Engineer: The target is a thioredoxin-dependent peroxiredoxin from Micrococcales, with this sequence: MAQLEVGQQAPEFTLKNQHGDAVSLSDLRGSKVVLWFYPEAMTSACRSQACDFRDSFGPLEAAGYTVVGVSRDSVEKLASAAETDGLQYTLLSDPDHEVHEQYATWGEKSMYGRTVIGVKRSTFVLDEHGVITHTFYNTKAKGHLAMLNKRLAFGE

The starting design is an 82-residue minibinder: QSEEEKLRKILKNVLEFFKKIGDEKNFNEMKEVLEDYDLNGYRAIVKITLEFLKEQAEKADEKMRKIYEKQIKKLKELIKNQ

Here is the predicted structure of the unmutated complex.
Amino acid sequence: MAQLEVGQQAPEFTLKNQHGDAVSLSDLRGSKVVLWFYPEAMTSACRSQACDFRDSFGPLEAAGYTVVGVSRDSVEKLASAAETDGLQYTLLSDPDHEVHEQYATWGEKSMYGRTVIGVKRSTFVLDEHGVITHTFYNTKAKGHLAMLNKRLAFGE
Amino acid sequence: QSEEEKLRKILKNVLEFFKKIGDEKNFNEMKEVLEDYDLNGYRAIVKITLEFLKEQAEKADEKMRKIYEKQIKKLKELIKNQ
């Protein structure tokens, strides 16, 4: 799948959240959205990043953003992650990686001159109409929230 | 030790091997694996690392073949001691 571009309408989806409820991207109109794709809940890197989003949630919300995380984990695993780390924002389950593919976050990584297929850690920022204002493909978990803060000016 | 910790230890050993032999490209790629992959990614990379080292040993002159073969043996031992 081709990478998404700034100015594009974000691809529509409906996924179950950590409570088993269906959430459509269109339900989030009226808020800016930080849409974050990550490989696997409760691994050390992903847990660290999820907790960074938790700690930045107040500043992000004050700046008009909501946070939505997307991974291939089951609804049950996402519920456990949210409970364990006190995650108050939405976590969405894409076990078949269909939404990952729509966002070009499932694809090729390189190792030894070979192609390895997997989740590419990525973040998208959407305006109140669901239009992409920023794309960050192949991000690192460490330092990501600090980089976002500089780009979006939500913390001081 | 968790599976993540065991796999990371194996991959760190491989990272140090690439540093030792001066393989900057694979050293840098392995750094990215350790920093940014998930558990399933670690499993996949351990598997293809063994395959890669075997291929390099087959292509190498005798001196480098012995070096790769020593690392292959070390890697197999680390995997089995899980």

How does it sit?

Analyst: All structures and binding effects here are computed predictions, not measurements. Binder Phe18, Asn26, Glu29, Met30, Ile45, Ile48, Thr49 and Phe52, spread over three helices, gather around target Met111 and Tyr112. Binder Glu4 hydrogen-bonds to target Ser44, while binder Glu35 and Glu55 pair with target Lys140 and Arg114.

Engineer: Binder Met30, in helix 2, rests against target Met111. Give me a call on M30R: keep, cut, or indifferent?

Analyst: Cut; predicted binding worsens. No reliable pose emerges, so any reason is tentative, but a charged side chain probably suits this greasy contact poorly.

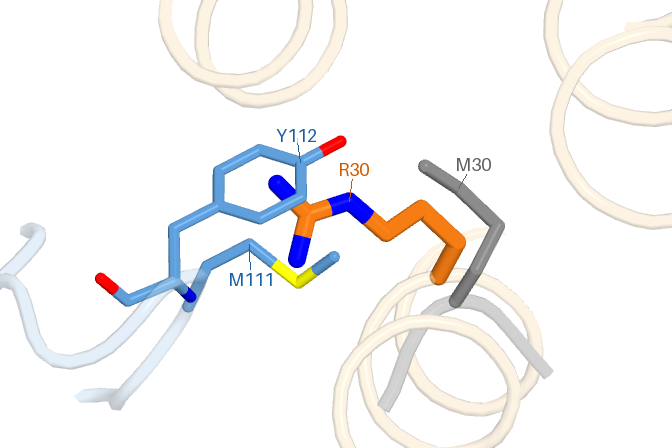
M30R near target Met111 and Tyr112, with the variant laid onto the earlier pose, the old side chain gray, the new one orange and target residues blue. Dashes in these pictures mark polar contacts in a single prediction; the discussion ignores those that don't recur across predictions.

Engineer: Binder Phe52, in helix 3, lies against target Tyr112. Assume F52L were introduced. Is binding predicted to drop?

Analyst: Yes, it's predicted to drop, and again the placement is uncertain. Leucine may be a poor substitute for an aromatic ring beside the tyrosine.

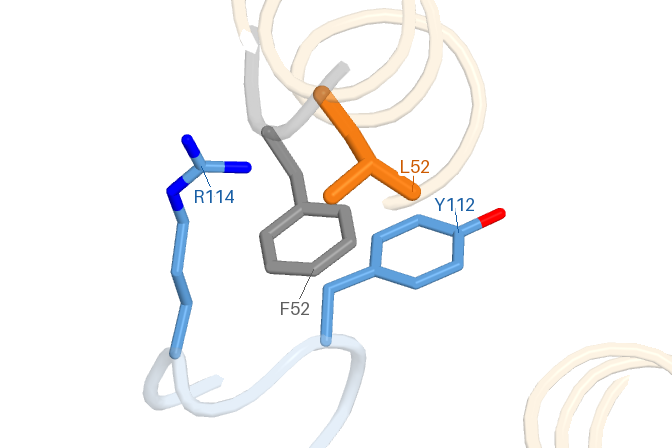
F52L near target Tyr112 and Arg114.

Engineer: Binder Ile45, in helix 3, touches target Met111. So if I introduce I45V, does binding go down?

Analyst: No, it's predicted to hold steady. Valine still reaches Met111, so the extra carbon seems dispensable. The starting design remains the current lead.

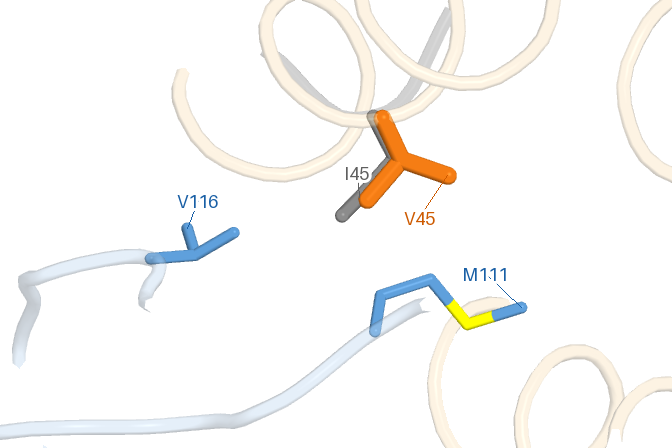
I45V near target Met111 and Val116.

Engineer: Binder Gly41, in helix 3, has no lasting target contact. Report the expected binding outcome of G41W.

Analyst: Likely improved, and this variant becomes the current lead. Tryptophan spreads across target Lys109 and Val116 through Val119, hydrogen-bonding to the Val119 backbone. Its ring probably covers surface that glycine leaves bare. Binder Asp38 also gains a salt bridge with target Arg121.

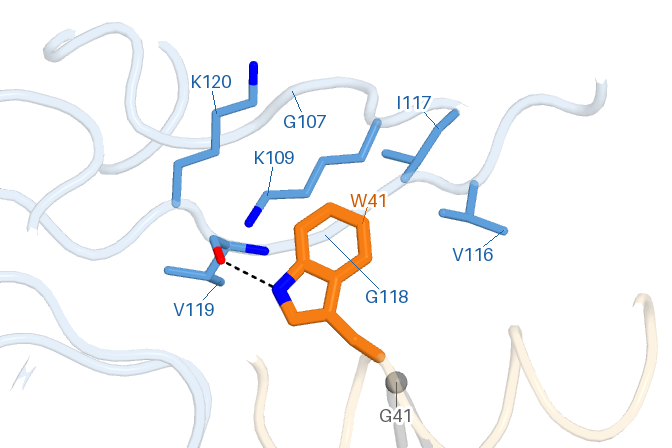
G41W near target Lys109, Val116, Ile117, Gly118 and Val119.

Engineer: Binder Leu39, early in helix 3, meets target Glu40 and Thr43. L39E: keep, cut, or indifferent?

Analyst: Cut; modelled binding worsens. The pose shifts, and the glutamate hydrogen-bonds to target Ser44, which binder Glu4 releases. Replacing a nonpolar contact with an acid near target Glu40 is plausibly unfavorable.

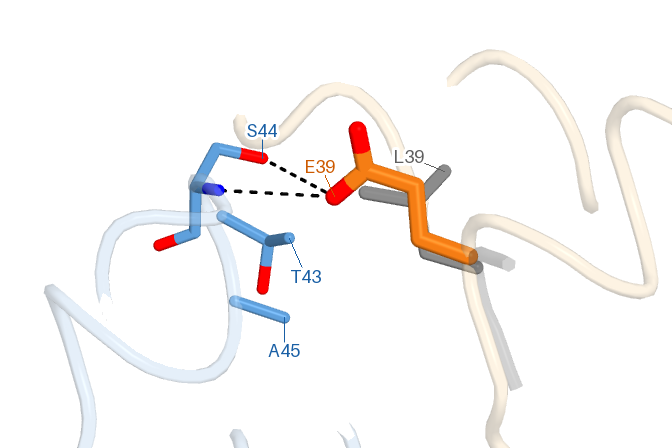
L39E near target Thr43, Ser44 and Ala45, with the old binder laid onto the new pose.

Engineer: Binder Asp38, in the loop, touches target Pro39 and pairs with target Arg121. Assume D38H were introduced. Is binding predicted to drop?

Analyst: Yes, a drop is predicted. Histidine hydrogen-bonds to the target Val119 backbone, but the salt bridge goes, as does binder Glu4's hold on target Ser44. The negative charge seems worth more than the new bond.

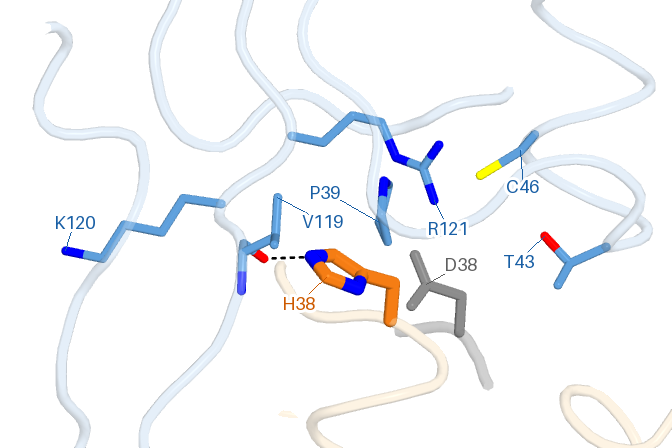
D38H near target Pro39, Val119 and Arg121.

Engineer: Binder Lys20, in helix 1, makes no regular contact, while binder Ile48, in helix 3, touches target Tyr112, Arg114 and Val116. If I introduce K20E and I48L together, does binding go down?

Analyst: No, it's predicted to go up, and both edits join the current lead. Glu20 stays off the target, and Leu48 keeps only Tyr112. Binder Asp36 trades target Lys140 for salt bridges with target Lys109 and Arg121. That rearrangement may explain the gain, but neither edit can be credited alone.

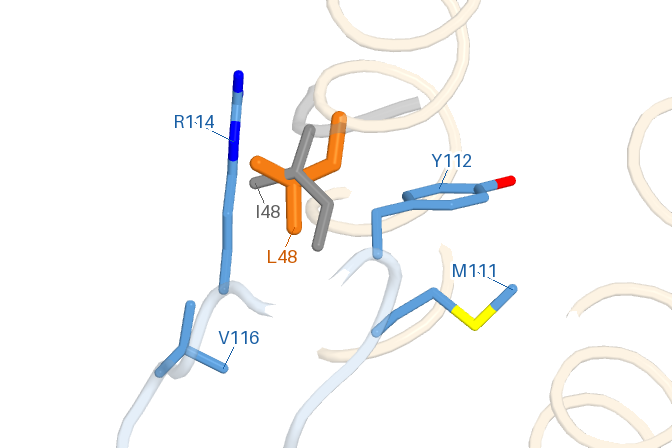
I48L near target Met111, Tyr112, Arg114 and Val116.

Engineer: Binder Asn13, in helix 1, has no stable target contact. Report the expected binding outcome of N13D.

Analyst: Likely comparable to the current lead, which stays. Aspartate doesn't engage the target either, and a new salt bridge between binder Arg43 and target Glu40 brings no evident benefit.

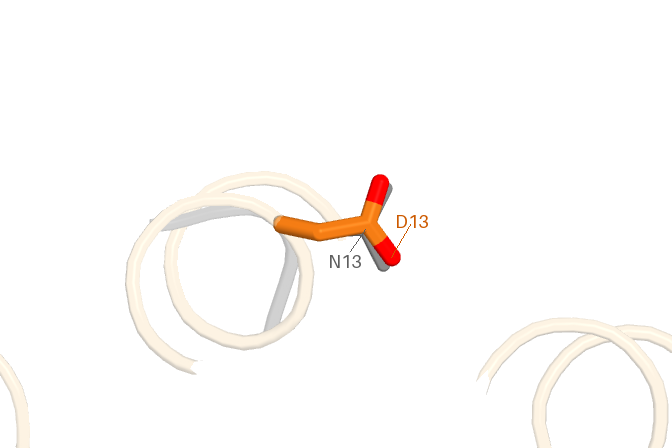
N13D, with no target residue close enough to be drawn.

Engineer: Binder Tyr37, in the loop, now nestles against target Ala45, Ala141 and Lys142. It hydrogen-bonds to Lys142 and, through its backbone, to target Arg121. What's your call on Y37L?

Analyst: Cut; predicted binding worsens sharply. Leucine touches target Lys109 instead, and binder Asp36 loses its salt bridges. The tyrosine's ring and hydroxyl probably anchor the loop and position its neighbors.

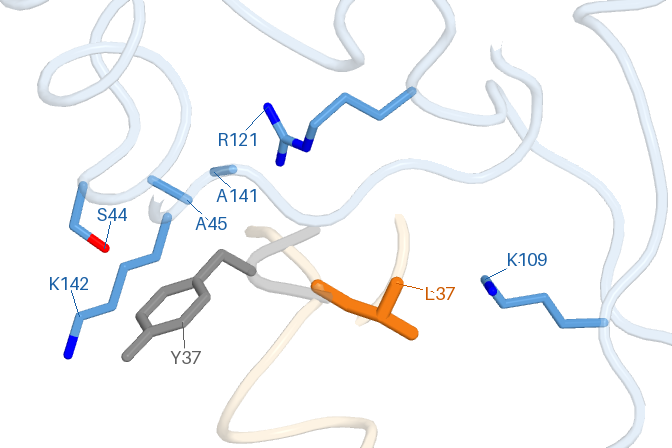
Y37L near target Ala45, Lys109, Arg121, Ala141 and Lys142.

Engineer: Binder Val14, in helix 1, grazes target Tyr112, and binder Asn26, in helix 2, leans on it. Assume V14F and N26W were introduced. Is binding predicted to drop?

Analyst: No, it's predicted to stay level, so neither is carried forward. Phe14 finds no consistent contact, while Trp26 covers target Met111 and Tyr112. Binder Asp36 loses its salt bridge with target Arg121, so gains and losses may cancel.

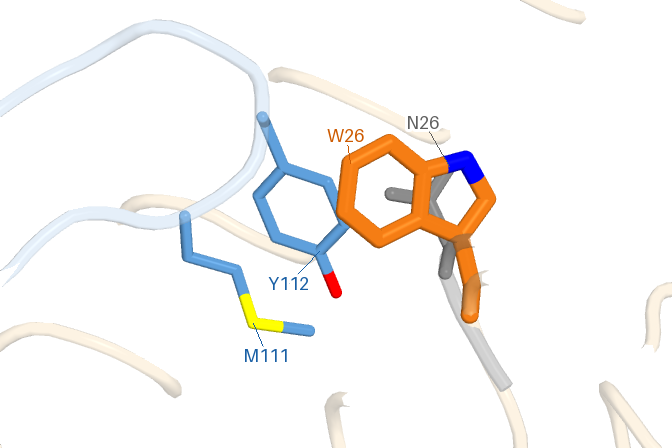
N26W near target Met111 and Tyr112.

Engineer: Binder Glu4, in helix 1, hydrogen-bonds to the side chain and backbone of target Ser44. Binder Val33, in helix 2, brushes target Met111. If I introduce E4Y and V33F, does binding go down?

Analyst: Yes, it's predicted to drop steeply. Tyr4 still bonds to Ser44, though not to its backbone, and Phe33 meets target Lys109, Ser110 and Met111. Binder Tyr37, Asp38 and Leu39 all lose contacts. The added bulk may unsettle that stretch, but either edit could be responsible.

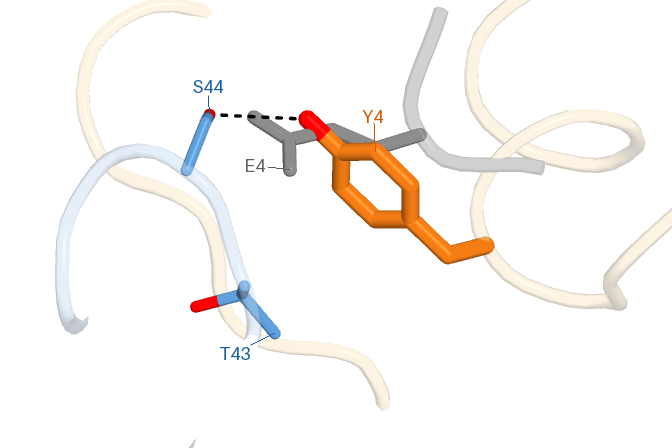
E4Y near target Thr43 and Ser44.

Engineer: Binder Asp36, ending helix 2, forms salt bridges with target Lys109 and Arg121, and its backbone bonds to Arg121. Report the expected binding outcome of D36Y.

Analyst: Likely impaired. The pose shifts, the tyrosine settles against target Lys140, and binder Tyr37 leaves target Ala45, Arg121 and Ala141. A neutral ring presumably can't replace an acid between basic residues.

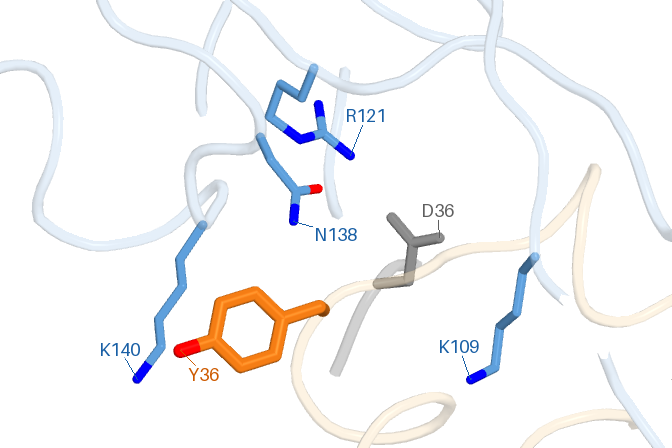
D36Y near target Lys109, Arg121 and Lys140.

Engineer: At that same Asp36, paired with target Lys109 and Arg121, is D36N a keep, a cut, or indifferent?

Analyst: Cut; modelled binding is far worse. Asparagine only skims target Lys140, the pose moves, and binder Tyr37 is again dislodged. Asparagine nearly matches aspartate in shape, which points to charge as the missing feature.

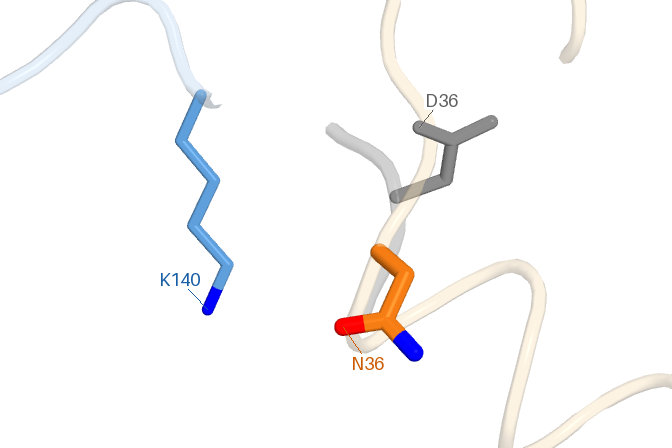
D36N near target Lys140, with the old binder laid onto the new pose.

Engineer: Binder Ile45 still touches target Met111. Assume I45T were introduced. Is binding predicted to drop?

Analyst: No, it's predicted to rise, making this variant the current lead. Threonine only brushes target Met111 and Tyr112, while binder Asn26 gains contact with Met111. With valine tolerated earlier, bulk seems unnecessary here, though the contacts don't clearly explain the gain.

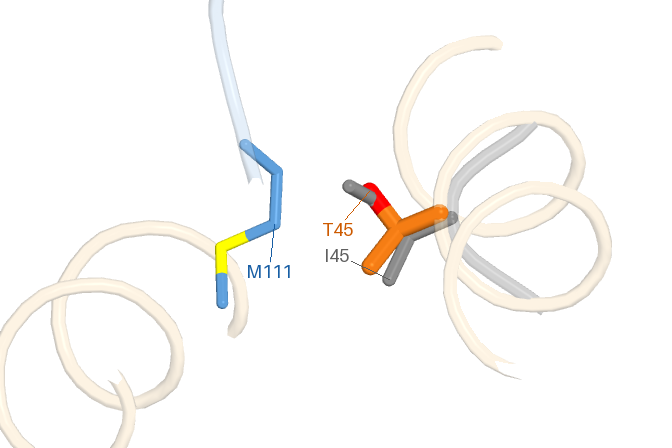
I45T near target Met111.

Engineer: Binder Asp36 retains its bonds to target Lys109 and Arg121. If I introduce D36G, does binding go down?

Analyst: Yes, it's predicted to fall. Glycine preserves the backbone bond to Arg121 but forms no salt bridges, and binder Trp41 slips off target Ser110 and Met111. As with tyrosine and asparagine, the lost charge is the likely cause.

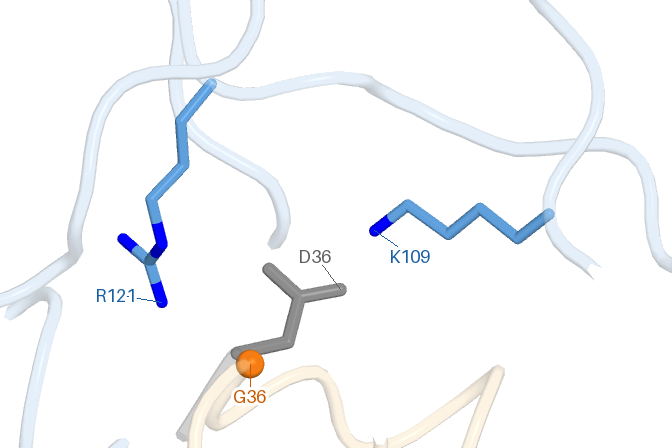
D36G near target Lys109 and Arg121.

Engineer: Binder Trp41 now lies across target Lys109, Ser110, Met111 and Val116. Report the expected binding outcome of W41T.

Analyst: Likely much impaired. Threonine reaches only Val116, and binder Asp38 loses its salt bridge with target Lys109. Like glycine, it seems too small to cover this surface.

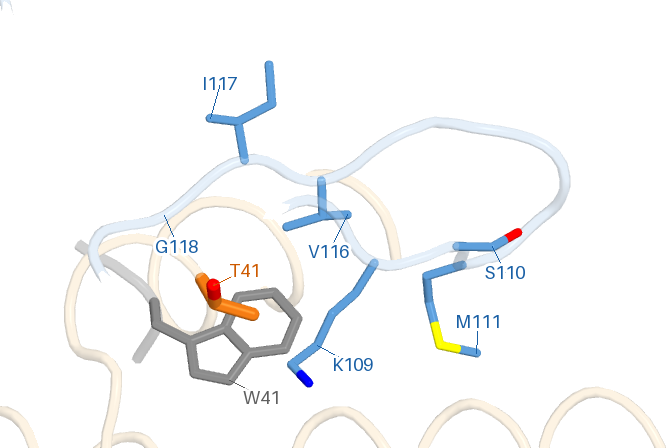
W41T near target Lys109, Ser110, Met111 and Val116.

Engineer: Which design comes out best?

Analyst: The one carrying K20E, G41W, I45T and I48L. It has a confidently modelled interface and is predicted to bind far better than the start: QSEEEKLRKILKNVLEFFKEIGDEKNFNEMKEVLEDYDLNWYRATVKLTLEFLKEQAEKADEKMRKIYEKQIKKLKELIKNQ

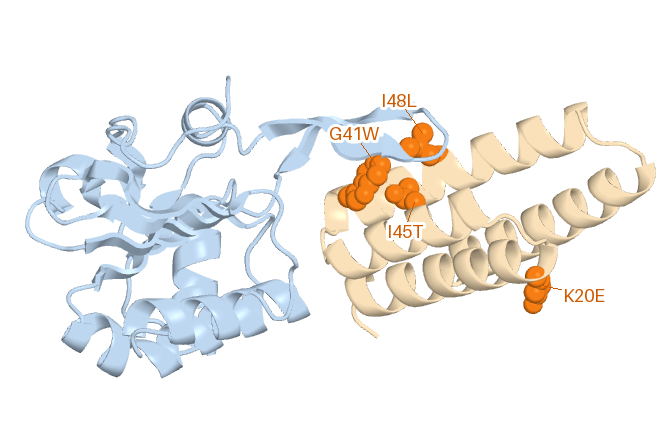
The whole final complex, with the target pale blue, the binder pale orange and side chains that differ from the start as orange spheres.

Engineer: What does this target want from a binder?

Analyst: The predictions favor a large aromatic at binder position 41, over target Lys109 to Val116, and tyrosine at binder 37, against target Ala45, Ala141 and Lys142. They favor aspartates at binder 36 and 38, near target Lys109 and Arg121. Around target Met111 and Tyr112, they favor nonpolar Met30 and aromatic Phe52 on the binder, with small threonine at 45. Leucine at binder 48 and glutamate at 20 are supported only as a pair.

They argue against removing the charge at binder 36 or 38, shrinking the rings at 37, 41 or 52, putting arginine at 30 or glutamate at 39, and adding aromatics at 4 and 33 together.